# Reading a minibinder interface on a Trm112 family protein

Target, a Trm112 family protein from Planctomycetia: MIHPQLLSILRCPTTQSQLQIADQAVIESVNVAIARGKMQSRVMETLTRPLDSGLVNADGSLLMPVYENIPDMNPDDAIDLEQLEQLDQKTTEGSE

Starting minibinder, 92 residues: GEEEVEEVAKEVYDNVVGEFPKEKEEHPELFREVEDYVVNQANYLYDMIRTFAGKDPNVEWDKDFFDLVMDYLVKEVGLQARRIVKRELRRR

The two are predicted to dock like this:
Amino acid sequence: MIHPQLLSILRCPTTQSQLQIADQAVIESVNVAIARGKMQSRVMETLTRPLDSGLVNADGSLLMPVYENIPDMNPDDAIDLEQLEQLDQKTTEGSE
Amino acid sequence: GEEEVEEVAKEVYDNVVGEFPKEKEEHPELFREVEDYVVNQANYLYDMIRTFAGKDPNVEWDKDFFDLVMDYLVKEVGLQARRIVKRELRRR
Repeated sequence: MIHPQLLSILRCPTTQSQLQIADQAVIESVNVAIARGKMQSRVMETLTRPLDSGLVNADGSLLMPVYENIPDMNPDDAIDLEQLEQLDQKTTEGSE
Repeated sequence: GEEEVEEVAKEVYDNVVGEFPKEKEEHPELFREVEDYVVNQANYLYDMIRTFAGKDPNVEWDKDFFDLVMDYLVKEVGLQARRIVKRELRRR
């Protein structure tokens, strides 16, 4: 568990906005995409390790990964959550 | 303070060297870069945390919080330093 006082002072390394613990549904969706090899970091590195949890910035655009209860504040490791919207569109898109 | 951050950085670097002693002998310039990374990253994270803790009126910079921050620095910087070593050794 991330210590609440630490969580309250960490900021998004890109936007400097406040961070919140990501919803479990978001983490599960990201981890499914990681297992399929379809999730990349901001430096275009394909992720292979499932997240234990994550921290989302204020506008919901970036997810900072958490491994072993250690928040990763390196901006290169951040995950652009637009990737989930793109994957959802491909998965749910049907023909008329 | 800054003295404790420097001690954390040295401890992290020494631990990384202890995990990769043969690789340090084979790649001394890599480990010089890793040492610089560890020092710079520990100071960067400490400065960020101190800055934002100073802006939050609910945060008291007492001994318990200082220990929490130092523990975080050891774990985070150590994790990233080991990732860098493993990545760069694969490239060589």

The site has two main parts. Near the target's N-terminus, Leu6, Ile9 and Leu10 form a hydrophobic patch bordered by His3, Gln5 and Arg11. A target loop from Ile70 to Asn74 mixes nonpolar and polar groups, with Asp72 and nearby Asp77 supplying negative charge. The binder meets the site through its helices 3 and 4.

All structures here are computed, so every contact and binding effect is a prediction rather than a measurement. Each step makes substitutions in the template, the best design so far, and is judged against it.

## 1. Ile49Met

Binder Ile49, in helix 3, rests against target Ile9 and Leu10. Is the Ile49Met variant expected to hold the target more tightly?

Prediction: Seemingly not; its grip loosens. The variant cannot be placed reliably on the target, so contacts offer no explanation. The template keeps Ile49.

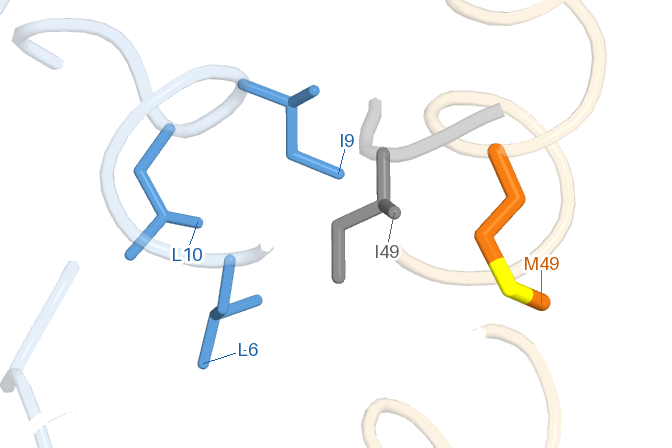
Ile49Met laid onto the template's pose, with the old side chain gray, the new one orange, and target Leu6, Ile9 and Leu10 blue. Throughout, dashed lines are the polar contacts of just the one model drawn; a bond that most other predictions lack is treated as absent in the text.

## 2. Phe52Glu

Binder Phe52, in helix 3, lies against target Ile9 and Arg11. Is Phe52Glu beneficial, detrimental or neutral?

Prediction: Neutral. Glutamate keeps both contacts and forms a salt bridge with Arg11, which may offset the loss of the aromatic ring. The template is unchanged.

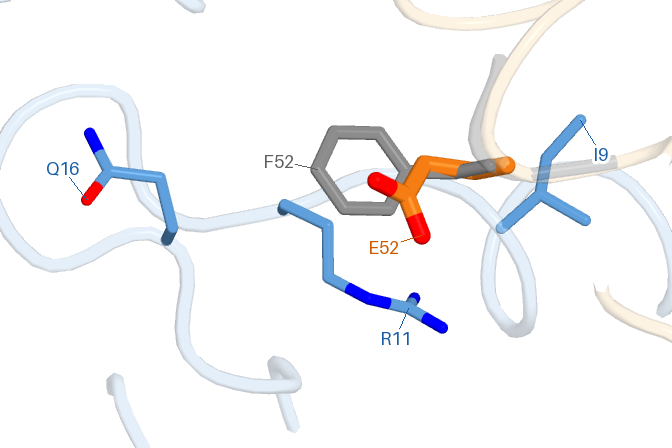
Phe52Glu beside target Ile9, Arg11 and Gln16.

## 3. Leu45Ile and Arg83Glu

Binder Leu45 (helix 3) grazes target Met73, while binder Arg83 (helix 4) forms salt bridges with target Asp72 and Asp77. Where does Leu45Ile with Arg83Glu land relative to the template?

Prediction: On par. Ile45 has no lasting contact, and Glu83 pairs with target Arg49 instead. That new bridge, along with shifts elsewhere, may compensate for the lost ones. Neither substitution is kept.

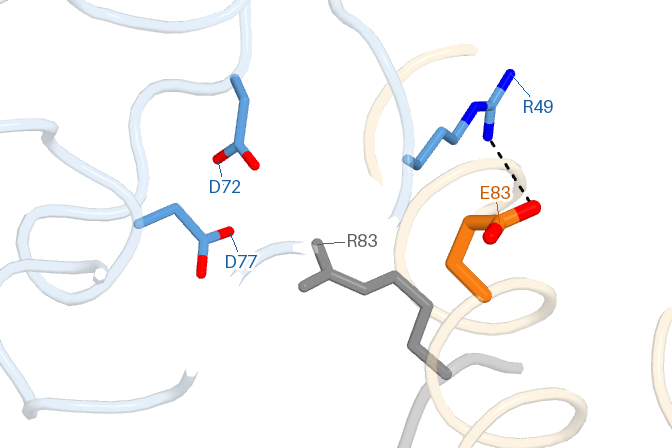
Arg83Glu with target Arg49, Asp72 and Asp77.

## 4. Lys75Thr and Gln80Met

In binder helix 4, Lys75 leans on target Ile70, and Gln80 hydrogen-bonds to target Asp72 and Asn74. Do Lys75Thr and Gln80Met tighten the modelled hold?

Prediction: Seemingly not; it weakens. No dependable bound arrangement emerges. Threonine's shorter reach or the loss of glutamine's amide could be responsible, and both substitutions are dropped.

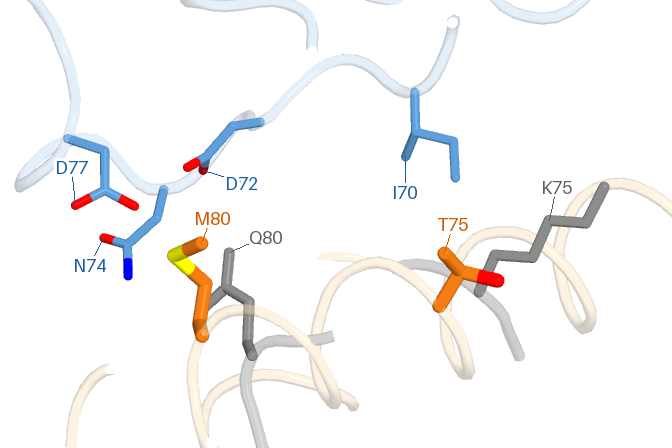
Lys75Thr and Gln80Met near target Ile70, Asp72, Asn74 and Asp77.

## 5. Ala53Tyr and Phe65Asn

Binder Ala53 (helix 3) touches target Ile9, and binder Phe65 (helix 4) covers target Gln5 and Ile9. Which label suits Ala53Tyr with Phe65Asn: beneficial, detrimental or neutral?

Prediction: Neutral. Tyr53 sits against Ile9, while Asn65 leaves it and hydrogen-bonds to Gln5. One ring may make up for the other, though the pair cannot establish that. The template stands.

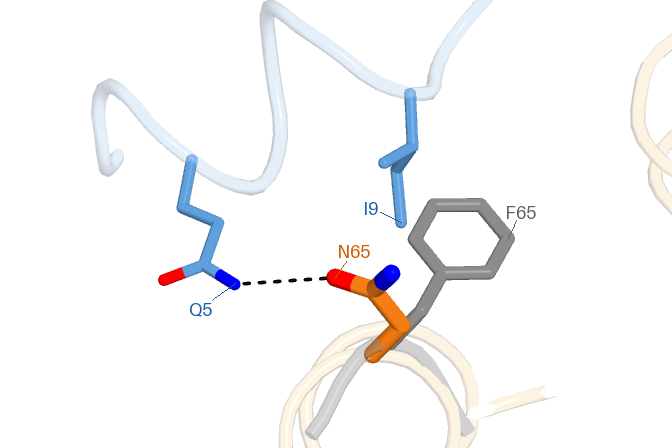
Phe65Asn with target Gln5 and Ile9, the old binder laid onto the new pose.

## 6. Glu76Asp

Binder Glu76, in helix 4, sits close to another negative charge, target Asp72. Where does Glu76Asp rank against the template?

Prediction: On par. Aspartate hydrogen-bonds to the backbone of target Met73 but remains near Asp72, so any repulsion probably persists. It is not carried forward.

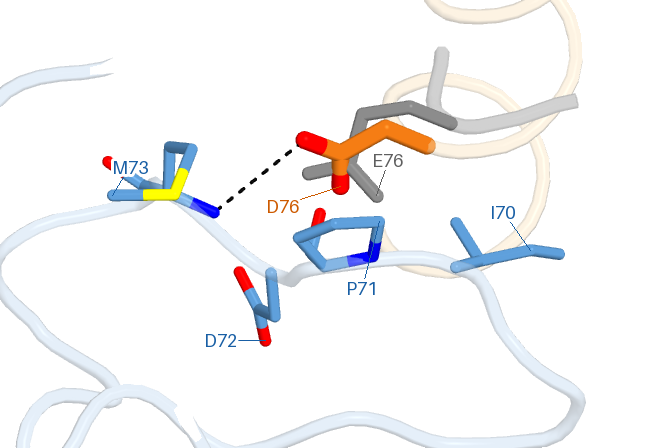
Glu76Asp facing target Ile70, Pro71, Asp72 and Met73.

## 7. Asp56Phe and Gln80Tyr

Asp56, in a binder loop, brushes target Ser8, and binder Gln80 hydrogen-bonds to target Asp72 and Asn74. Are Asp56Phe and Gln80Tyr expected to strengthen the grip?

Prediction: Seemingly not; it stays similar. Phe56 meets target Arg11, and Tyr80 rests on Asn74. Trading hydrogen bonds for packing appears to be an even exchange here, and neither substitution is kept.

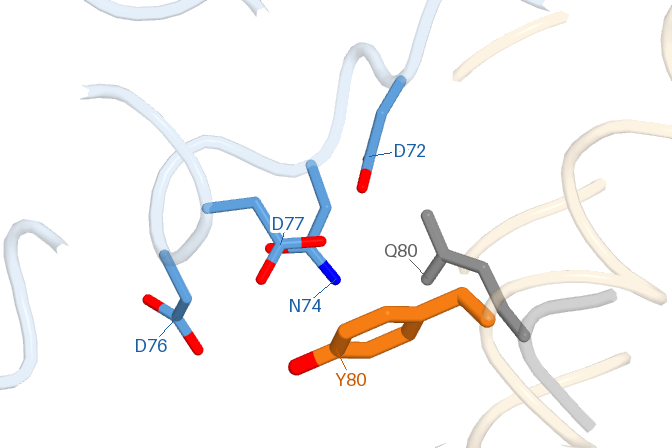
Gln80Tyr among target Asp72, Asn74, Asp76 and Asp77.

## 8. Glu76Lys

Glu76Lys reverses the charge of the binder acid that lies near target Asp72. Is it beneficial, detrimental or neutral?

Prediction: Detrimental. Despite the prospect of a salt bridge, the binder finds no convincing position on the target. A long, positive side chain may fit poorly against this loop. Glu76 stays.

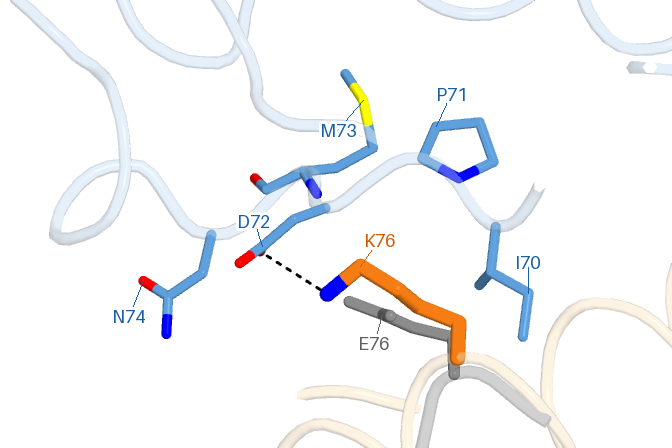
Glu76Lys beside the target loop from Ile70 to Asn74.

## 9. Lys75Phe and Glu76Val

Binder Lys75 contacts target Ile70, and binder Glu76 neighbours target Asp72. Where does the more hydrophobic pair, Lys75Phe with Glu76Val, land relative to the template?

Prediction: Below it. The complex is too uncertain to read contacts from. Bulky or branched nonpolar groups may suit the loop's polar backbone poorly, but neither substitution can be blamed alone. Both are discarded.

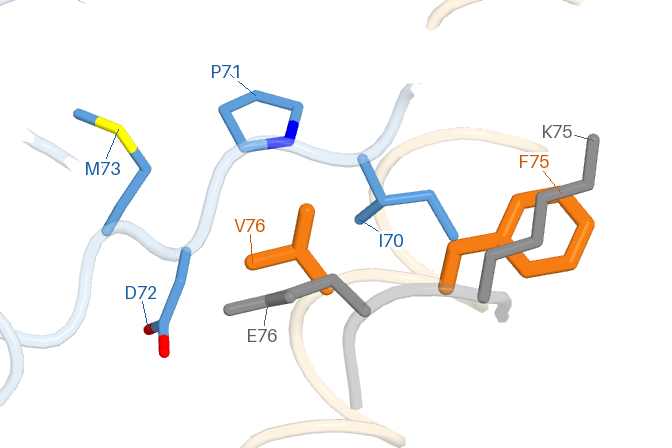
Lys75Phe and Glu76Val with target Ile70, Pro71, Asp72 and Met73.

## 10. Tyr37Phe and Tyr72Phe

Binder Tyr37 (helix 3) has no stable target contact. Binder Tyr72 (helix 4) nestles against target Leu6 and Pro71 and hydrogen-bonds to the Pro71 backbone. Do Tyr37Phe and Tyr72Phe, each removing a hydroxyl, tighten the computed hold?

Prediction: Seemingly yes, by a wide margin. Phe72 keeps its packing and adds target Leu10, while Phe37 skims target Asn74. Binder Val59, Glu76 and Leu79 gain packing with target Ile9, Met73 and Tyr67, respectively, although binder Gln80 loses its hydrogen bonds.

A fully nonpolar ring at position 72 plausibly settles better among the target's leucines, but the credit belongs to the pair. Both substitutions enter the template.

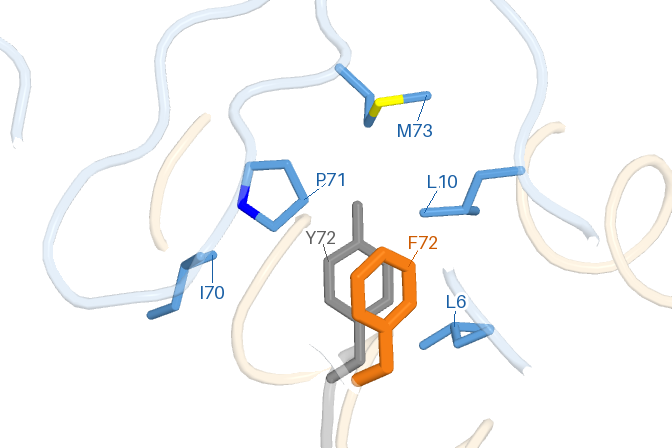
Tyr72Phe among target Leu6, Leu10, Ile70, Pro71 and Met73.

## 11. Phe65Asn

In the new template, binder Phe65 still covers target Gln5 and Ile9. Is Phe65Asn on its own beneficial, detrimental or neutral?

Prediction: Strongly detrimental. Asn65 hydrogen-bonds to Gln5 and touches Ile9, but binder Ile49 loses Ile9, and binder Met48 moves from target Leu10 and Arg11 to Pro13. A small amide probably shields the patch less well. The milder result in step 5 could reflect Tyr53 or the earlier template. Phe65 stays.

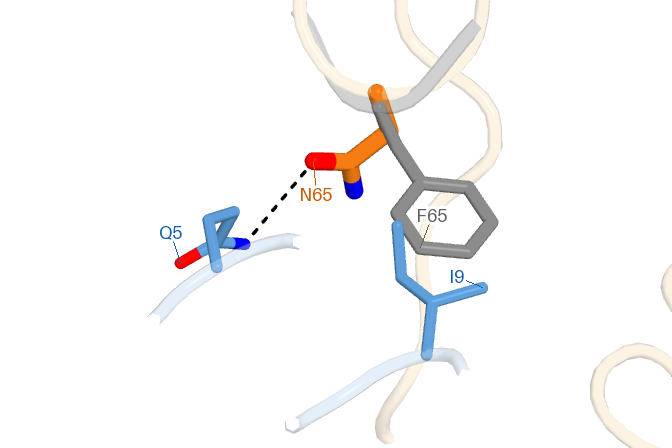
Phe65Asn near target Gln5 and Ile9, with the old binder overlaid on the new pose.

## 12. Phe65Leu and Leu68Ile

Along binder helix 4, Phe65 lies on target Gln5 and Ile9, and Leu68 on target His3. Where does Phe65Leu with Leu68Ile stand against the template?

Prediction: Far below it. Leu65 retains Ile9 but loses Gln5, and Ile68 adds target Leu6. Farther along, binder Leu79 parts from target Tyr67. Shape seems to matter as well as hydrophobicity, though the two effects cannot be separated. The template is unchanged.

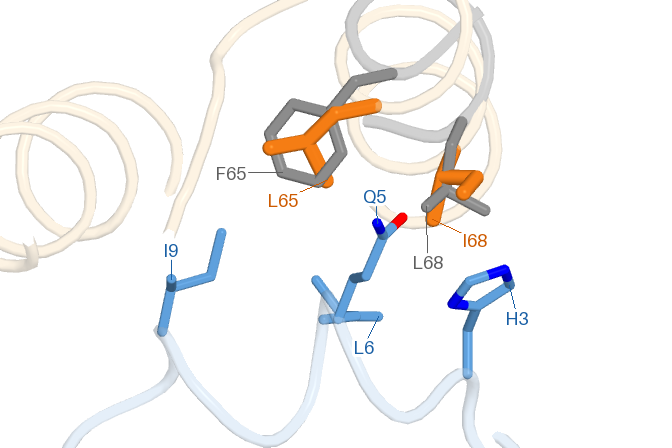
Phe65Leu and Leu68Ile against target His3, Gln5, Leu6 and Ile9.

## 13. Gln41His

Binder Gln41, in helix 3, makes only glancing contact with target Met73 and Asn74. Is the Gln41His variant predicted to hold on more tightly?

Prediction: Seemingly not; its grip loosens sharply. His41 presses on Asn74, and binder Leu45 and Met48 gain Met73. However, binder Glu76, Leu79 and Arg83 lose packing with target Met73, Asp72 and Asp77, respectively. The ring may favor helix 3 contacts at the expense of helix 4. Gln41 is retained.

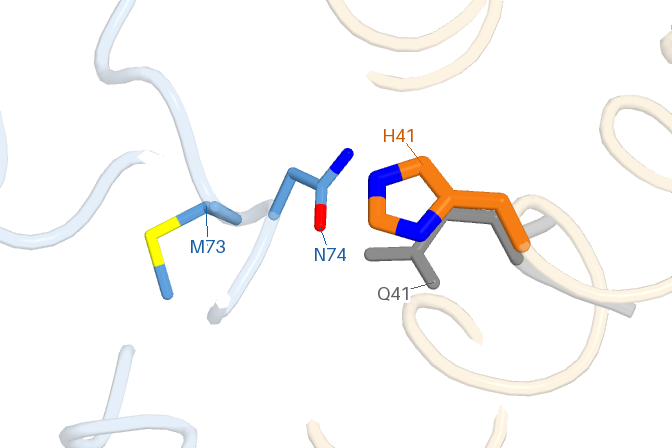
Gln41His next to target Met73 and Asn74.

## 14. Val59Trp

Val59, in a binder loop, touches target Ile9. Which label fits Val59Trp: beneficial, detrimental or neutral?

Prediction: Detrimental. Tryptophan keeps Ile9 and also reaches target Gln5, so the contacts do not account for the decline. Its bulk might strain the loop. The template keeps Val59.

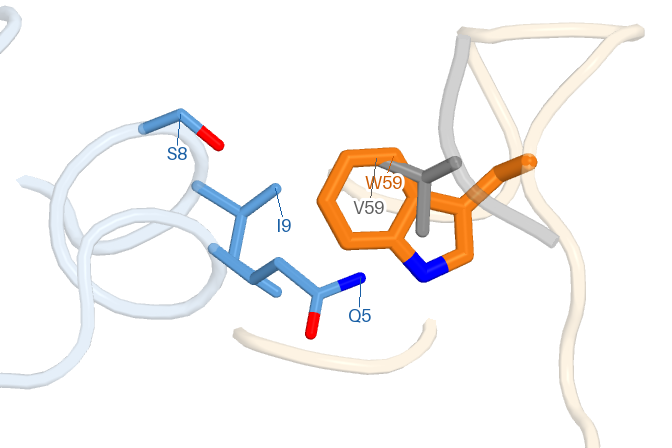
Val59Trp with target Gln5, Ser8 and Ile9.

## 15. Tyr44Val

Binder Tyr44, in helix 3, just reaches target Pro13 and Gln16. Where does Tyr44Val land relative to the template?

Prediction: On par. Valine makes no consistent contact, suggesting that the ring contributes little at this edge of the site. The substitution is not adopted.

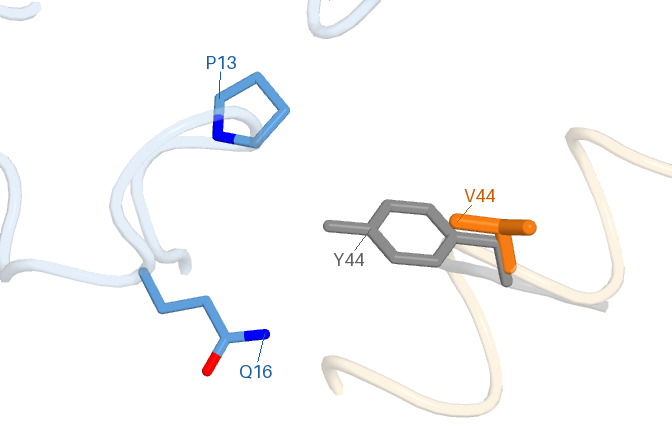
Tyr44Val near target Pro13 and Gln16.

## 16. Glu76Arg

Binder Glu76, still near target Asp72, now fits against target Ile70, Pro71 and Met73 and hydrogen-bonds to the Met73 backbone. Does Glu76Arg firm up the modelled grip?

Prediction: Seemingly not; it slackens greatly. As with lysine, no trustworthy complex results. This again suggests that a long, positive side chain is hard to accommodate here. The template stands.

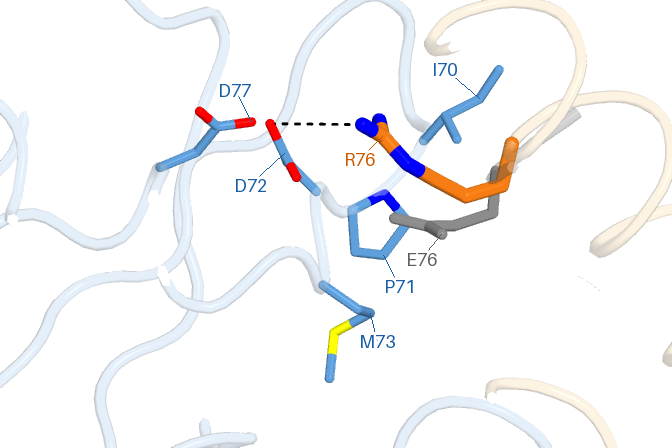
Glu76Arg with target Ile70, Pro71, Asp72, Met73 and Asp77.

## 17. Ile49Met

Binder Ile49 now contacts target Leu6 as well as Ile9 and Leu10. In this template, is Ile49Met beneficial, detrimental or neutral?

Prediction: Beneficial. Met49 lies against Ile9 and Leu10. In the binder loop, Val59 releases Ile9, Asp56 hydrogen-bonds to target Ser8, and the Asn58 backbone bonds to target Gln5.

The same substitution ranks worse in step 1, and the two templates differ only at positions 37 and 72. Those phenylalanines may seat the binder in a way that suits flexible methionine. Met49 joins the template.

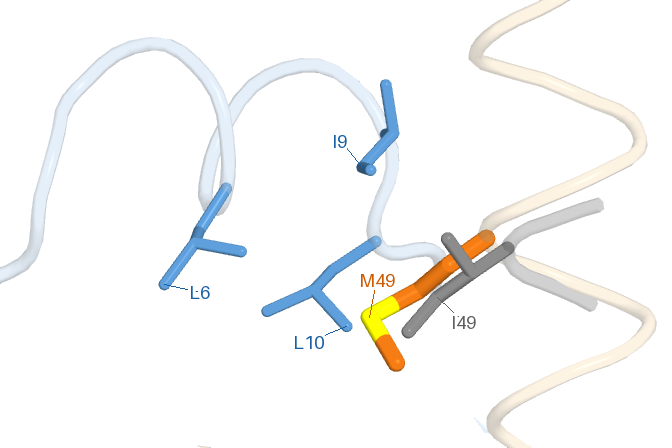
Ile49Met against target Leu6, Ile9 and Leu10.

## 18. Phe52Glu

Binder Phe52 still rests on target Ile9 and Arg11. Where does Phe52Glu rank against the updated template?

Prediction: On par. Glutamate again keeps both contacts and forms a salt bridge with Arg11, while binder Asp56 loses its bond to target Ser8. Gains and losses appear to cancel, and Phe52 stays.

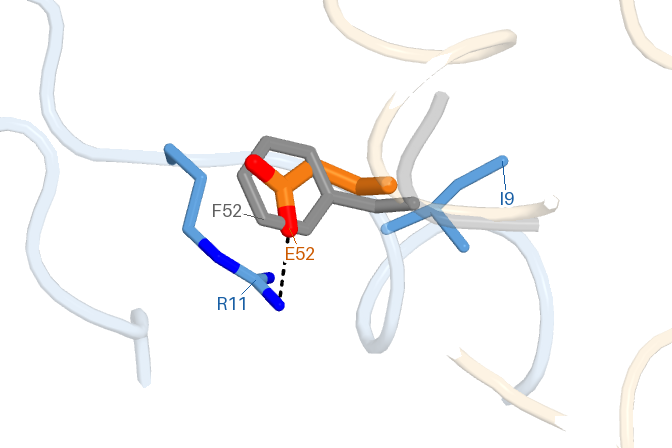
Phe52Glu beside target Ile9 and Arg11.

## 19. Glu76Ser

Binder Glu76 touches target Ile70 and Met73, bonds to the Met73 backbone and remains close to target Asp72. Is the Glu76Ser variant expected to hold on more tightly?

Prediction: Seemingly yes. Serine hydrogen-bonds to the backbone of target Pro71. Binder Phe37, Leu45 and Gln80 gain packing with target Asn74, Met73 and Asp72, respectively. A small, uncharged, polar side chain probably relieves repulsion without crowding the loop, a combination that aspartate, lysine, valine and arginine do not offer. Ser76 is carried forward.

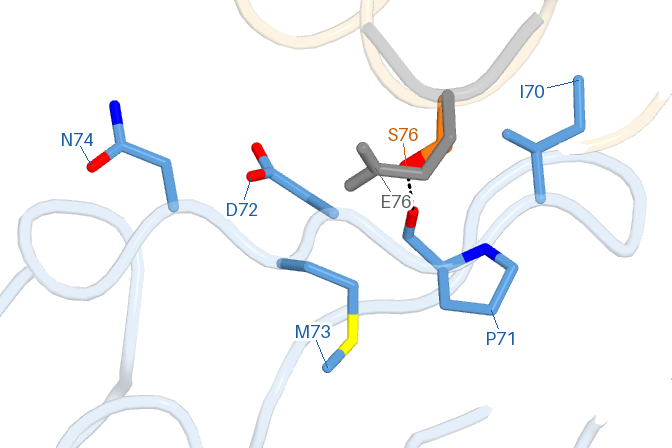
Glu76Ser beside the target loop from Ile70 to Asn74.

## What the target asks of a binder

The best design in the series carries Tyr37Phe, Ile49Met, Tyr72Phe and Glu76Ser. It ranks far above the start in the predictions, and its interface is modelled with confidence.

Final sequence: GEEEVEEVAKEVYDNVVGEFPKEKEEHPELFREVEDFVVNQANYLYDMMRTFAGKDPNVEWDKDFFDLVMDFLVKSVGLQARRIVKRELRRR

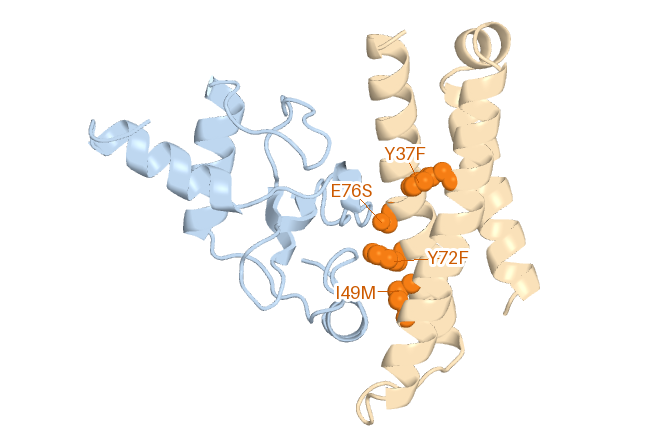
The whole final complex, with the target pale blue, the binder pale orange and side chains that differ from the start as orange spheres.

Over target Leu6, Ile9 and Leu10, the predictions favor a well-fitted hydrophobic surface, supplied mainly by binder Met48, Met49, Phe65, Leu68 and Phe72. Phe72 is supported only together with Phe37, and Met49 helps only in the template containing both. Binder position 52, beside target Arg11, accepts either phenylalanine or glutamate.

Against the target loop, they favor a small, neutral hydrogen-bond donor at binder position 76, flanked by packing from Lys75, Leu79 and Gln80. Beyond it, binder Arg83, Arg87 and Arg90 form modelled salt bridges with the acidic cluster of target Glu45, Asp72 and Asp77, although step 3 suggests that Arg83 is replaceable in the starting design.

On the binder, the predictions argue against lysine or arginine at 76, histidine at 41, tryptophan at 59 and asparagine alone at 65. They also disfavor Phe65Leu with Leu68Ile, and both pairs that replace Lys75. An added contact or an opposite charge does not ensure better predicted binding, so judge each substitution in the template that will carry it.